The target was an LHH domain-containing protein from Pseudomonadota, possibly a single domain of it: MSGIDGFQKHHIIPQQLKNHALLKEAGMNIHSIKNVIYLPRSADAHPTRTIHRGSHPKYTNSIEKKMDNLLKIGQNNNWTQTEYKDALRELIRSERANLRSGKTILNKNSIRTKGC

The starting design was a 70-residue minibinder: QKLSARSRAMILDVLRAIFSGSGGDGSMSRRDFMREFNRAYRRHRASRSDYKEILALFRGFLNDDDDDDD

This is the structural model for those sequences.
Amino acid sequence: MSGIDGFQKHHIIPQQLKNHALLKEAGMNIHSIKNVIYLPRSADAHPTRTIHRGSHPKYTNSIEKKMDNLLKIGQNNNWTQTEYKDALRELIRSERANLRSGKTILNKNSIRTKGC
Amino acid sequence: QKLSARSRAMILDVLRAIFSGSGGDGSMSRRDFMREFNRAYRRHRASRSDYKEILALFRGFLNDDDDDDD
């Protein structure tokens, strides 16, 4: 539990999805440190990371769709817990990288302002 | 019906490519998807019968792309 000035704690897989069957199959706790990234509330707090300002329902829906698709693949292939966990870790790792680089935009209010 | 270990490794490789796509939202054009899918297929030497089965599993990750190529 830590707050960082100018930053918002962000669950990469949002807490709204904590009961998604993929998490149960993978045996993953949504509060795992691997599922957490701190994102700036404004461009002044960090030069590159995605800004977190307000709610992000489109992001949540995108994550849910990816998780739905992973679950279907695992069910059709009788994945073990380890295979589910590996797939879910790839999703989290990829989304973390996109958030760190700013490739993912959480909502339209979180676009970096260019002050030229 | 259970896929081989090679096919399961291929699936993870394809997932990595999809999730690392330039858009960052985990979606990919059909052309870019097929390029990465075929690369993973060759890398892991999955069987031809597994090829079609695995391809069908990934349709949920494709954009609603235009099918102009028929």

All the structures and binding effects described here were predicted by computer, not measured in a lab.

The first round made two edits in the binder's first helix, Arg16 to Asn and Phe19 to Trp. The starting design could not be placed reliably on the target, so neither old residue had known contacts. The variant was predicted to bind less tightly and was dropped. Its placement was also uncertain, leaving the loss unexplained.

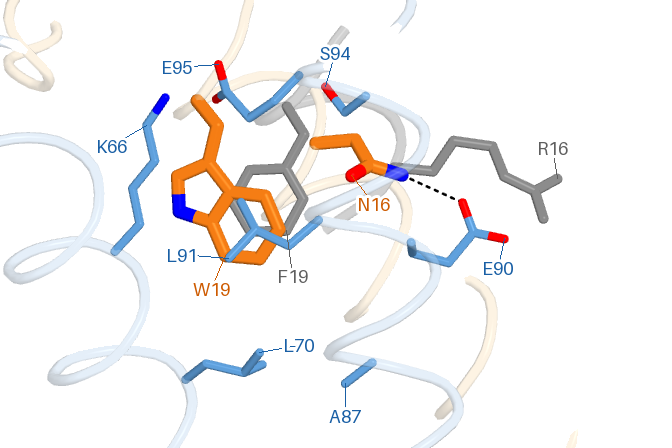
Binder edits Phe19 to Trp and Arg16 to Asn, with old side chains in gray, new ones in orange, and target residues including Lys66, Leu70 and Glu90 in blue. Only one of the repeated predictions is pictured each time, with dashes for its possible hydrogen bonds; the text follows the consensus of the predictions, so the two can differ.

Round two tried Phe19 to Leu alone, again with no original contacts to go on. The predicted effect on binding was negative, so the starting sequence remained the working design. No dependable structure emerged to show why.

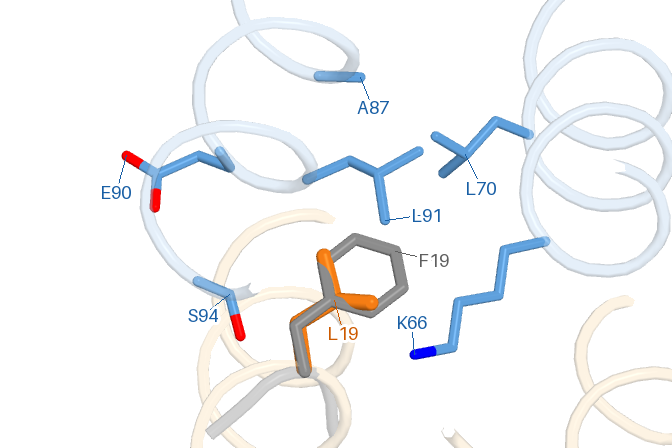
Phe19 to Leu, with target residues including Leu70, Glu90 and Leu91.

Round three changed Leu57 to Asn in the third helix, where the leucine's contacts were likewise unknown. The computed verdict was stabilizing, and the edit was kept. The binder now had a well-defined placement, with Asn57 resting on target Ile73 and hydrogen bonding to target Asn77. An amide can pair with a polar neighbor as leucine cannot, which may have helped settle this early design.

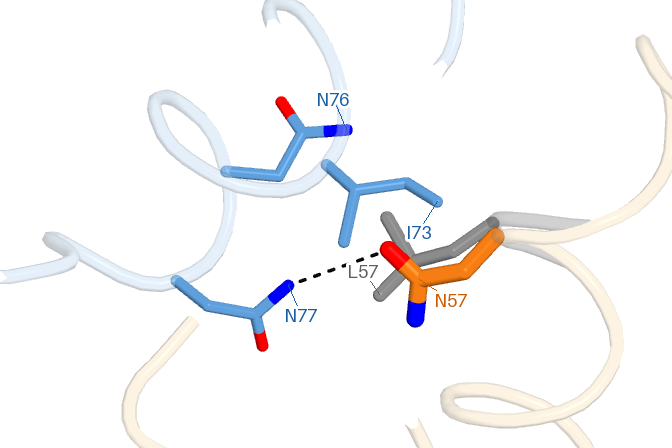
Leu57 to Asn, with target Ile73, Asn76 and Asn77.

Round four combined Asn57 to Gln with Gly24 to Pro, in the loop after the first helix. Asn57 had met target Ile73 and Asn77, while Gly24 grazed target Asn98 and Lys103. The variant was predicted to bind about as tightly as the working design and was not kept. The longer Gln57 preserved the hydrogen bond, perhaps enough to compensate as its packing shifted to target Asn76. Pro24 made no lasting contact.

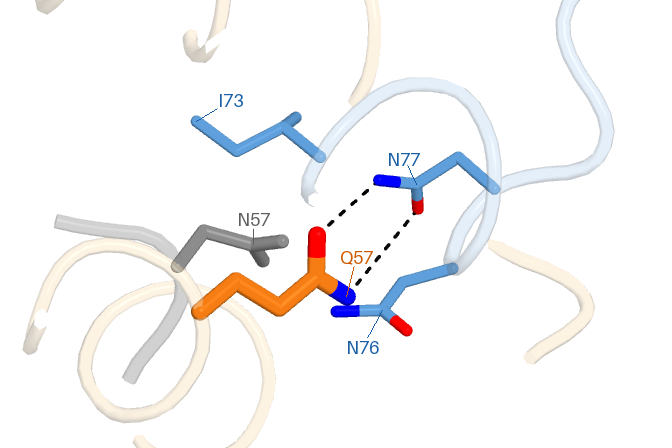
Asn57 to Gln, with target Ile73, Asn76 and Asn77.

Round five paired Gly24 to Pro with Leu12 to Met in the first helix, where the leucine lay against target Asp86 and Ala87. The predicted effect was positive, and both edits were kept. Met12 had the same partners, and Pro24 only brushed target Lys103, so the contacts did not explain the gain. A more adaptable side chain or a stiffer loop could have contributed.

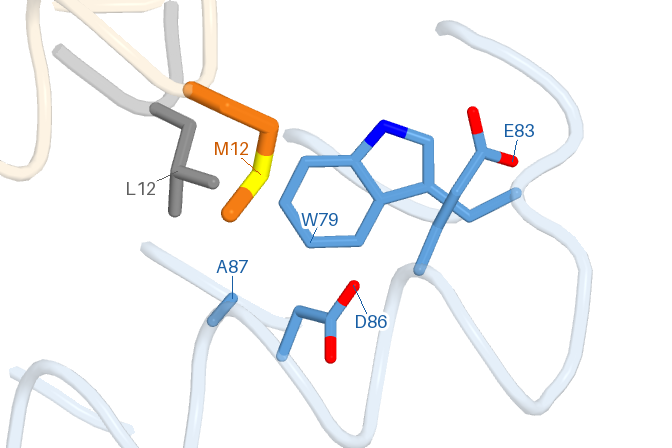
Leu12 to Met, with target Trp79, Glu83, Asp86 and Ala87.

Round six changed Gly23 to Tyr in the loop and Phe61 to Leu in the third helix. Gly23 had skimmed target Lys103, and Phe61 had sat against target Asn69 and Leu70. The pair was computed to be strongly destabilizing and was discarded. The binder no longer had a reliable placement, possibly because it lost an aromatic surface, a glycine that let the loop turn, or both.

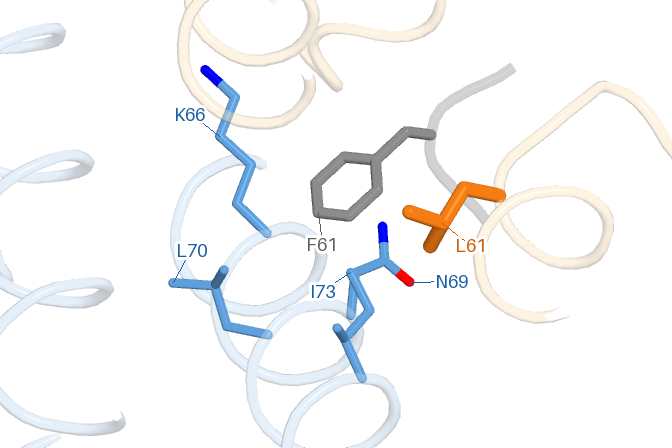
Phe61 to Leu, with target Lys66, Asn69, Leu70 and Ile73.

Round seven made two loop edits, Asp25 to Asn and Leu62 to Val. Asp25 had lightly touched target Ser62 and Lys66, while binder Leu62 had no regular partner. Predicted binding was about as tight as before, and neither edit was kept. Asn25 made a backbone hydrogen bond with target Ser62, apparently to little effect, and Val62 stayed unengaged.

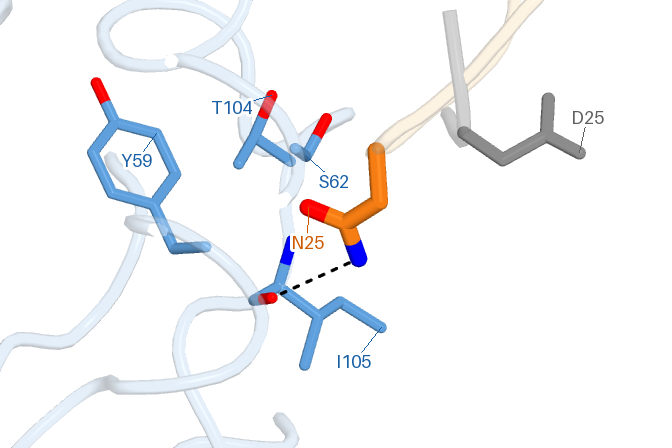
Asp25 to Asn, with target Tyr59, Ser62, Thr104 and Ile105.

Round eight repeated Asp25 to Asn alongside Ser20 to Arg, at a first-helix position with no persistent contact. The predicted effect was neutral, and the working design stood. Arg20 gained a backbone hydrogen bond with target Lys103, while Asn25 only grazed target Ser62. The arginine formed no salt bridge, which may be why it added little.

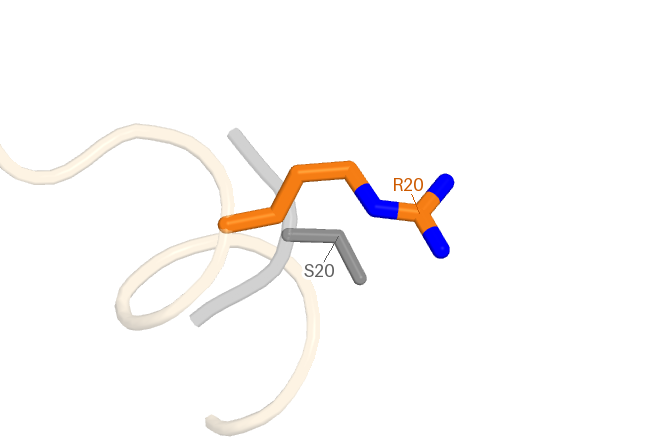
Ser20 to Arg, with no target residue close enough to draw.

Round nine changed Leu15 to Ile and Ser22 to Leu in the first helix. Leu15 had leaned on target Leu70, and Ser22 had made a backbone hydrogen bond with target Lys103. The computed verdict was strongly stabilizing, and both edits were kept. Ile15 reached target Trp79 and Glu90 as well as Leu70, and Leu22 lay against target Lys66. Binder Arg16 lost a salt bridge with target Glu90 but escaped the like charge of target Arg93. Broader nonpolar packing probably helped, though neither edit could be credited alone.

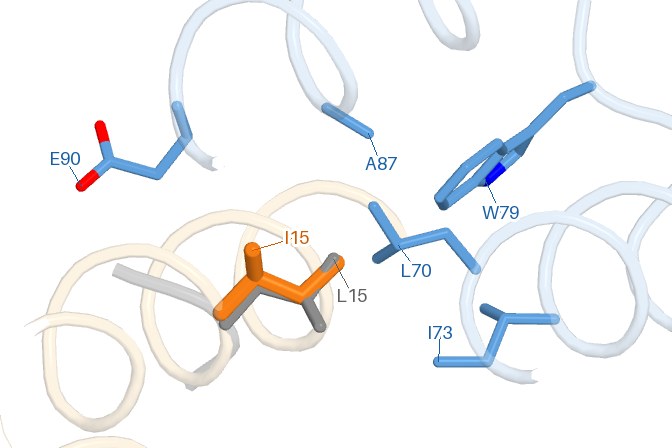
Leu15 to Ile, with target residues including Leu70, Trp79 and Glu90.

Round ten tried Gly21 to Trp in the first helix and Asn57 to Met. Gly21 had brushed target Lys103, and Asn57 still met target Ile73 and Asn77. The variant was predicted to bind about as tightly and was set aside. Trp21 found no stable partner, while Met57 rested against target Asn77 without the hydrogen bond. That bond therefore seemed replaceable by packing, at least at this stage.

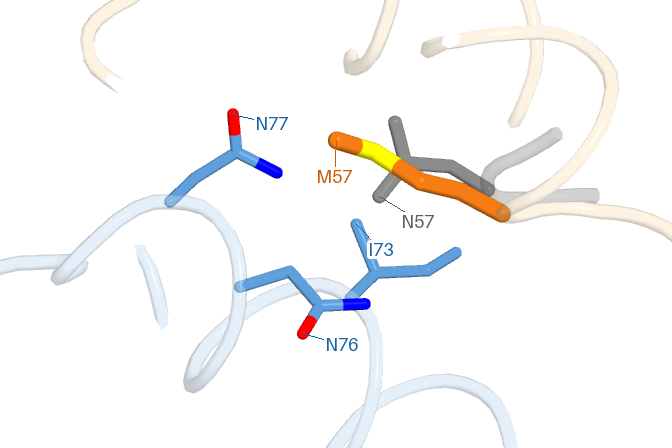
Asn57 to Met, with target Ile73, Asn76 and Asn77.

Round eleven changed only Phe61 to Glu, removing a ring that lay on target Asn69. The predicted effect was strongly negative, and the edit was dropped. The binder's placement became uncertain again. The ring probably anchored the third helix in a way that a smaller, charged side chain, costly to shield from water, could not.

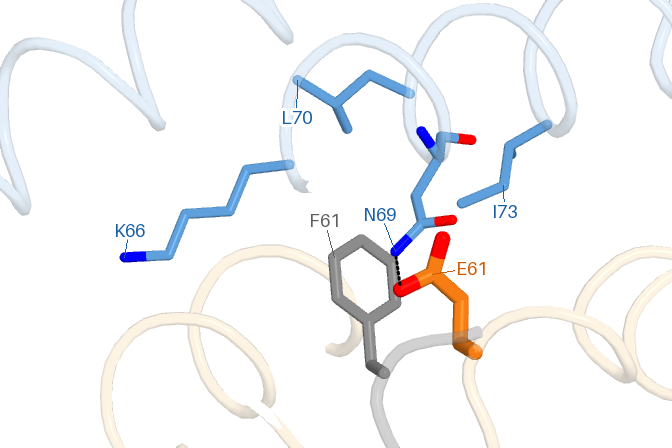
Phe61 to Glu, with target Lys66, Asn69, Leu70 and Ile73.

Round twelve combined Met12 to Lys with Leu22 to Gln. Met12 had covered target Trp79, Glu83, Asp86 and Ala87, and Leu22 had leaned on target Lys66. The pair was computed to be destabilizing and was not kept. Lys12 formed a salt bridge with target Glu83 but lost its other partners. Gln22 hydrogen bonded to target Lys66 and made a backbone hydrogen bond with target Lys103. The new polar contacts apparently did not repay the lost packing.

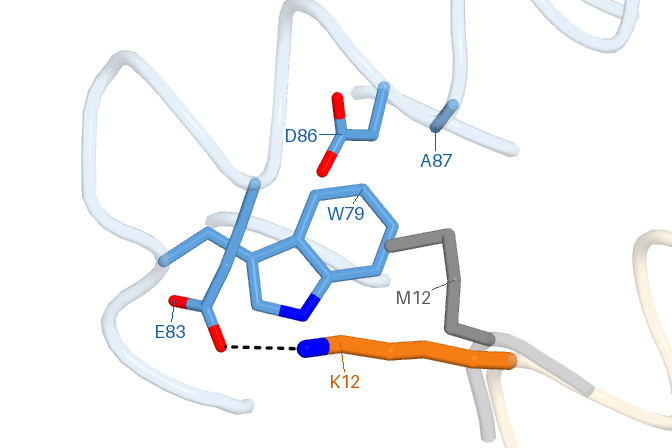
Met12 to Lys, with target Trp79, Glu83, Asp86 and Ala87.

Round thirteen tried Asp25 to Gln, where the aspartate now made a backbone hydrogen bond with target Lys65. The variant was predicted to bind about as tightly, so the working design stood. Gln25 made the same bond, which likely depended little on the side chain.

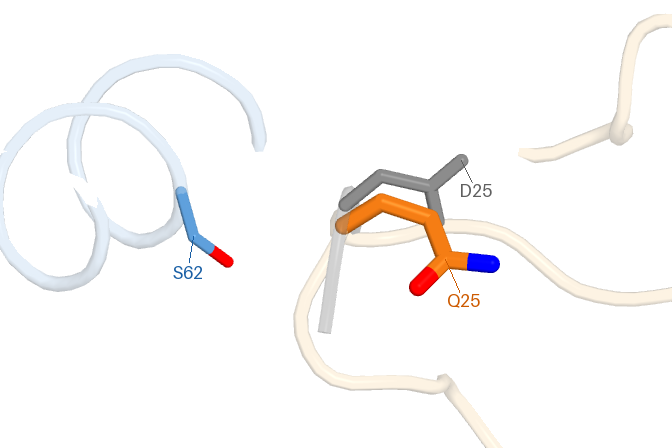
Asp25 to Gln, with target Ser62.

Round fourteen changed Asp25 to Asn and its loop neighbor Gly26 to Pro. Asp25 had its backbone bond with target Lys65, and Gly26 only skimmed target Ser62 and Lys66. The predicted effect was positive, and both edits were kept. Pro26 settled against target Ser62 and Lys65, while binder Asn25 and Gly23 made backbone hydrogen bonds with target Lys66. Binder Arg16 also regained its salt bridge. Proline may have held the loop in a useful shape, although it was not tested alone.

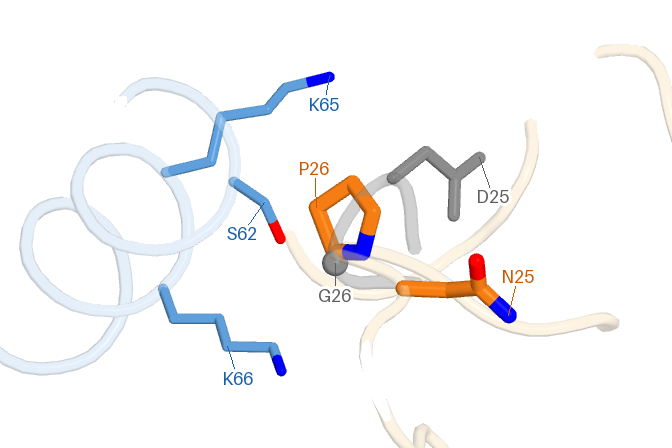
Gly26 to Pro and Asp25 to Asn, with target Ser62, Lys65 and Lys66.

Round fifteen paired Pro26 to Leu with Phe58 to Tyr in the third helix. Pro26 had rested on target Ser62 and Lys65, and Phe58 on target Ile73. The computed verdict was strongly destabilizing, and both edits were dropped. Tyr58 kept its partner, but Leu26 made no lasting contact. Binder Gly23 lost its bond with target Asn98, and binder Pro24 left target Lys103 and Thr104. This suggested a disrupted loop, though the tyrosine's added hydroxyl could also have mattered.

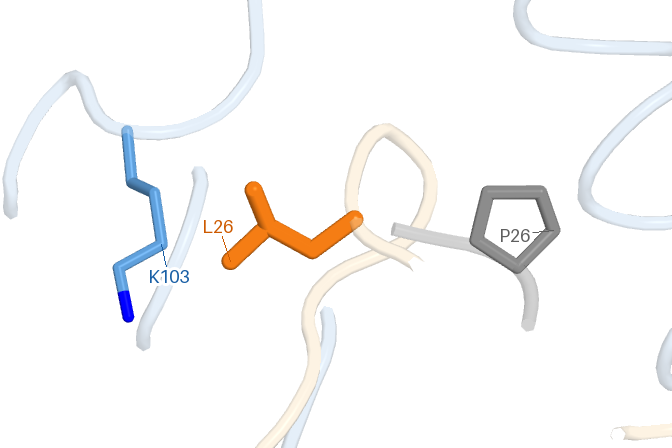
Pro26 to Leu, with the old binder laid onto the new pose and target Lys103 drawn.

Round sixteen revisited Phe19 to Leu, together with Gly21 to Ala. Phe19 now touched target Lys66, Leu70, Glu90 and Leu91, while Gly21 had no regular partner. The variant was predicted to bind about as tightly and was not adopted. Leu19 held only target Glu90 and Leu91, and Ala21 stayed unengaged. Leucine had fared worse in round two, so the more developed interface may have cushioned the loss of the ring.

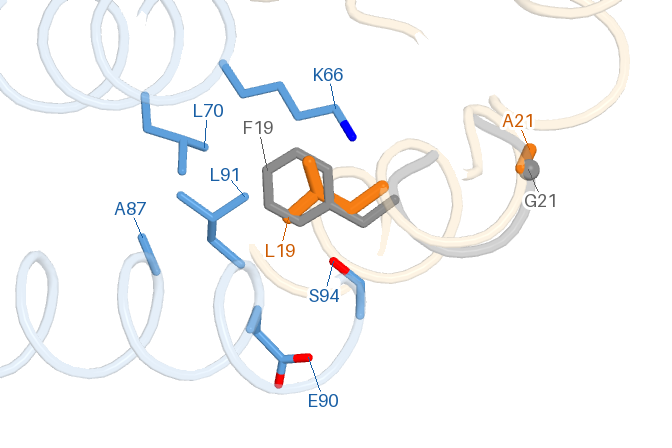
Phe19 to Leu and Gly21 to Ala, with target residues including Lys66, Leu70, Glu90 and Leu91.

Round seventeen changed Asn25 to Ser, where the asparagine made a backbone hydrogen bond with target Lys66. The predicted effect was neutral, and Asn25 stayed. Serine preserved the bond, again suggesting that the backbone mattered more here than the side chain.

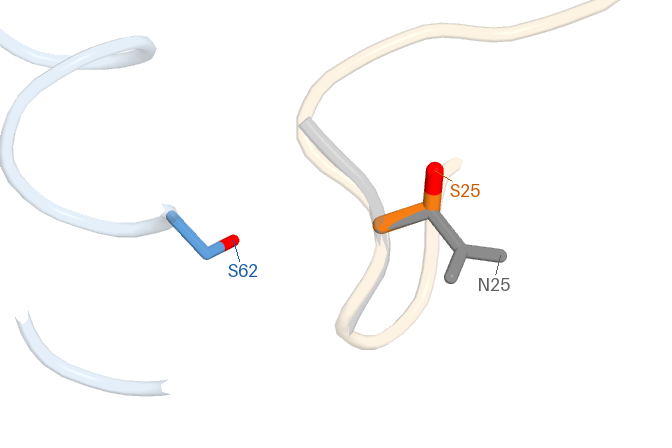
Asn25 to Ser, with target Ser62.

Round eighteen tried Met12 to Arg and Pro26 to Gly. Met12 had lain against target Trp79, Asp86 and Ala87, and Pro26 against target Ser62 and Lys65. The pair was computed to be destabilizing and was discarded. Arg12 merely grazed target Glu83, Gly26 made only faint contacts, and binder Arg16 lost its salt bridge. Poorer packing and a looser loop were both plausible causes.

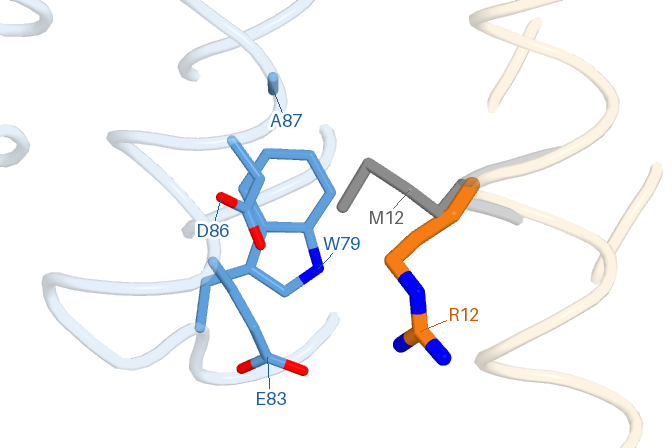
Met12 to Arg, with target Trp79, Glu83, Asp86 and Ala87.

Round nineteen combined Ala17 to Asp with Phe19 to Leu in the first helix. Ala17 had no persistent contact, while Phe19 spanned target Lys66, Leu70, Glu90 and Leu91. Predicted binding was about as tight as before, and neither edit was kept. Asp17 found no partner, and Leu19 again held target Glu90 and Leu91, which seemed to suffice.

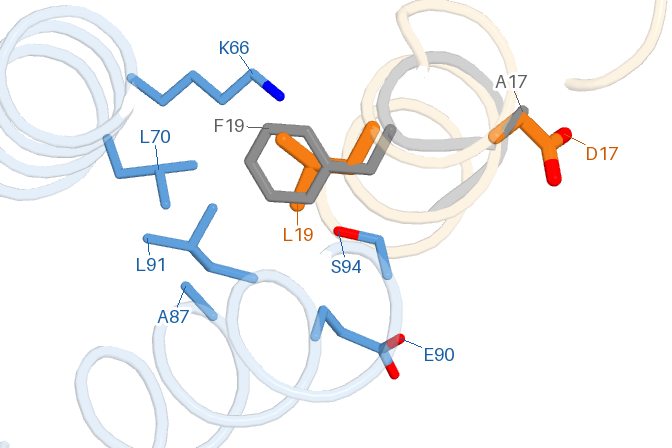
Phe19 to Leu and Ala17 to Asp, with target residues including Lys66, Leu70, Glu90 and Leu91.

The best design overall came from round fourteen and was predicted to bind far better than the start, with a well-defined interface. It carried Leu12 to Met, Leu15 to Ile, Ser22 to Leu, Gly24 to Pro, Asp25 to Asn, Gly26 to Pro and Leu57 to Asn.

Its sequence was: QKLSARSRAMIMDVIRAIFSGLGPNPSMSRRDFMREFNRAYRRHRASRSDYKEILANFRGFLNDDDDDDD

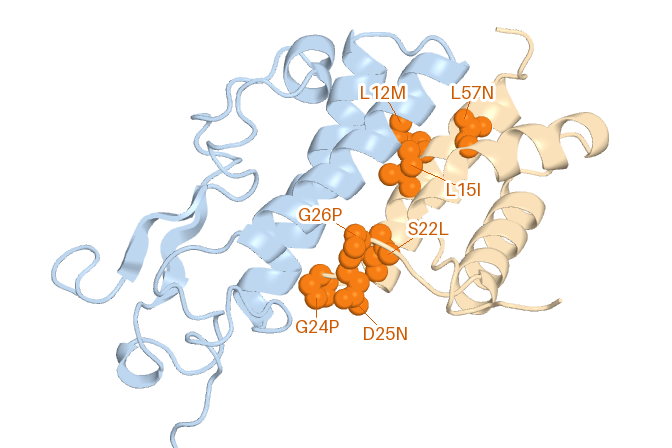
The whole final complex, with the target in pale blue, the binder in pale orange, and side chains that differ from the start as orange spheres.

Against this target, the predictions favored a nonpolar face on the binder's first helix. Met12, Ile15, Phe19 and Leu22 covered target Leu70, Trp79, Ala87 and Leu91, along with charged neighbors such as Lys66. Leucine could stand in at binder position 19 once the interface was established. Beside that face, binder Arg8 and Arg16 formed salt bridges with target Glu83 and Glu90.

In the loop, the predictions favored Gly23 with prolines at 24 and 26, an arrangement that offered backbone hydrogen bonds, while position 25 accepted several polar side chains. In the third helix, they favored an aromatic Phe61 against target Asn69, with binder Phe58 on target Ile73 and a side chain at 57 able to reach target Asn77, whether Asn, Gln or Met.

They argued most clearly against Glu at binder position 61. Paired edits also cautioned against shrinking that ring, replacing Gly23 or Pro26, or putting Tyr at 58, Gln at 22 or a positive charge at 12. Even beside the target's acidic Glu83 and Asp86, the favored designs relied on nonpolar packing at position 12.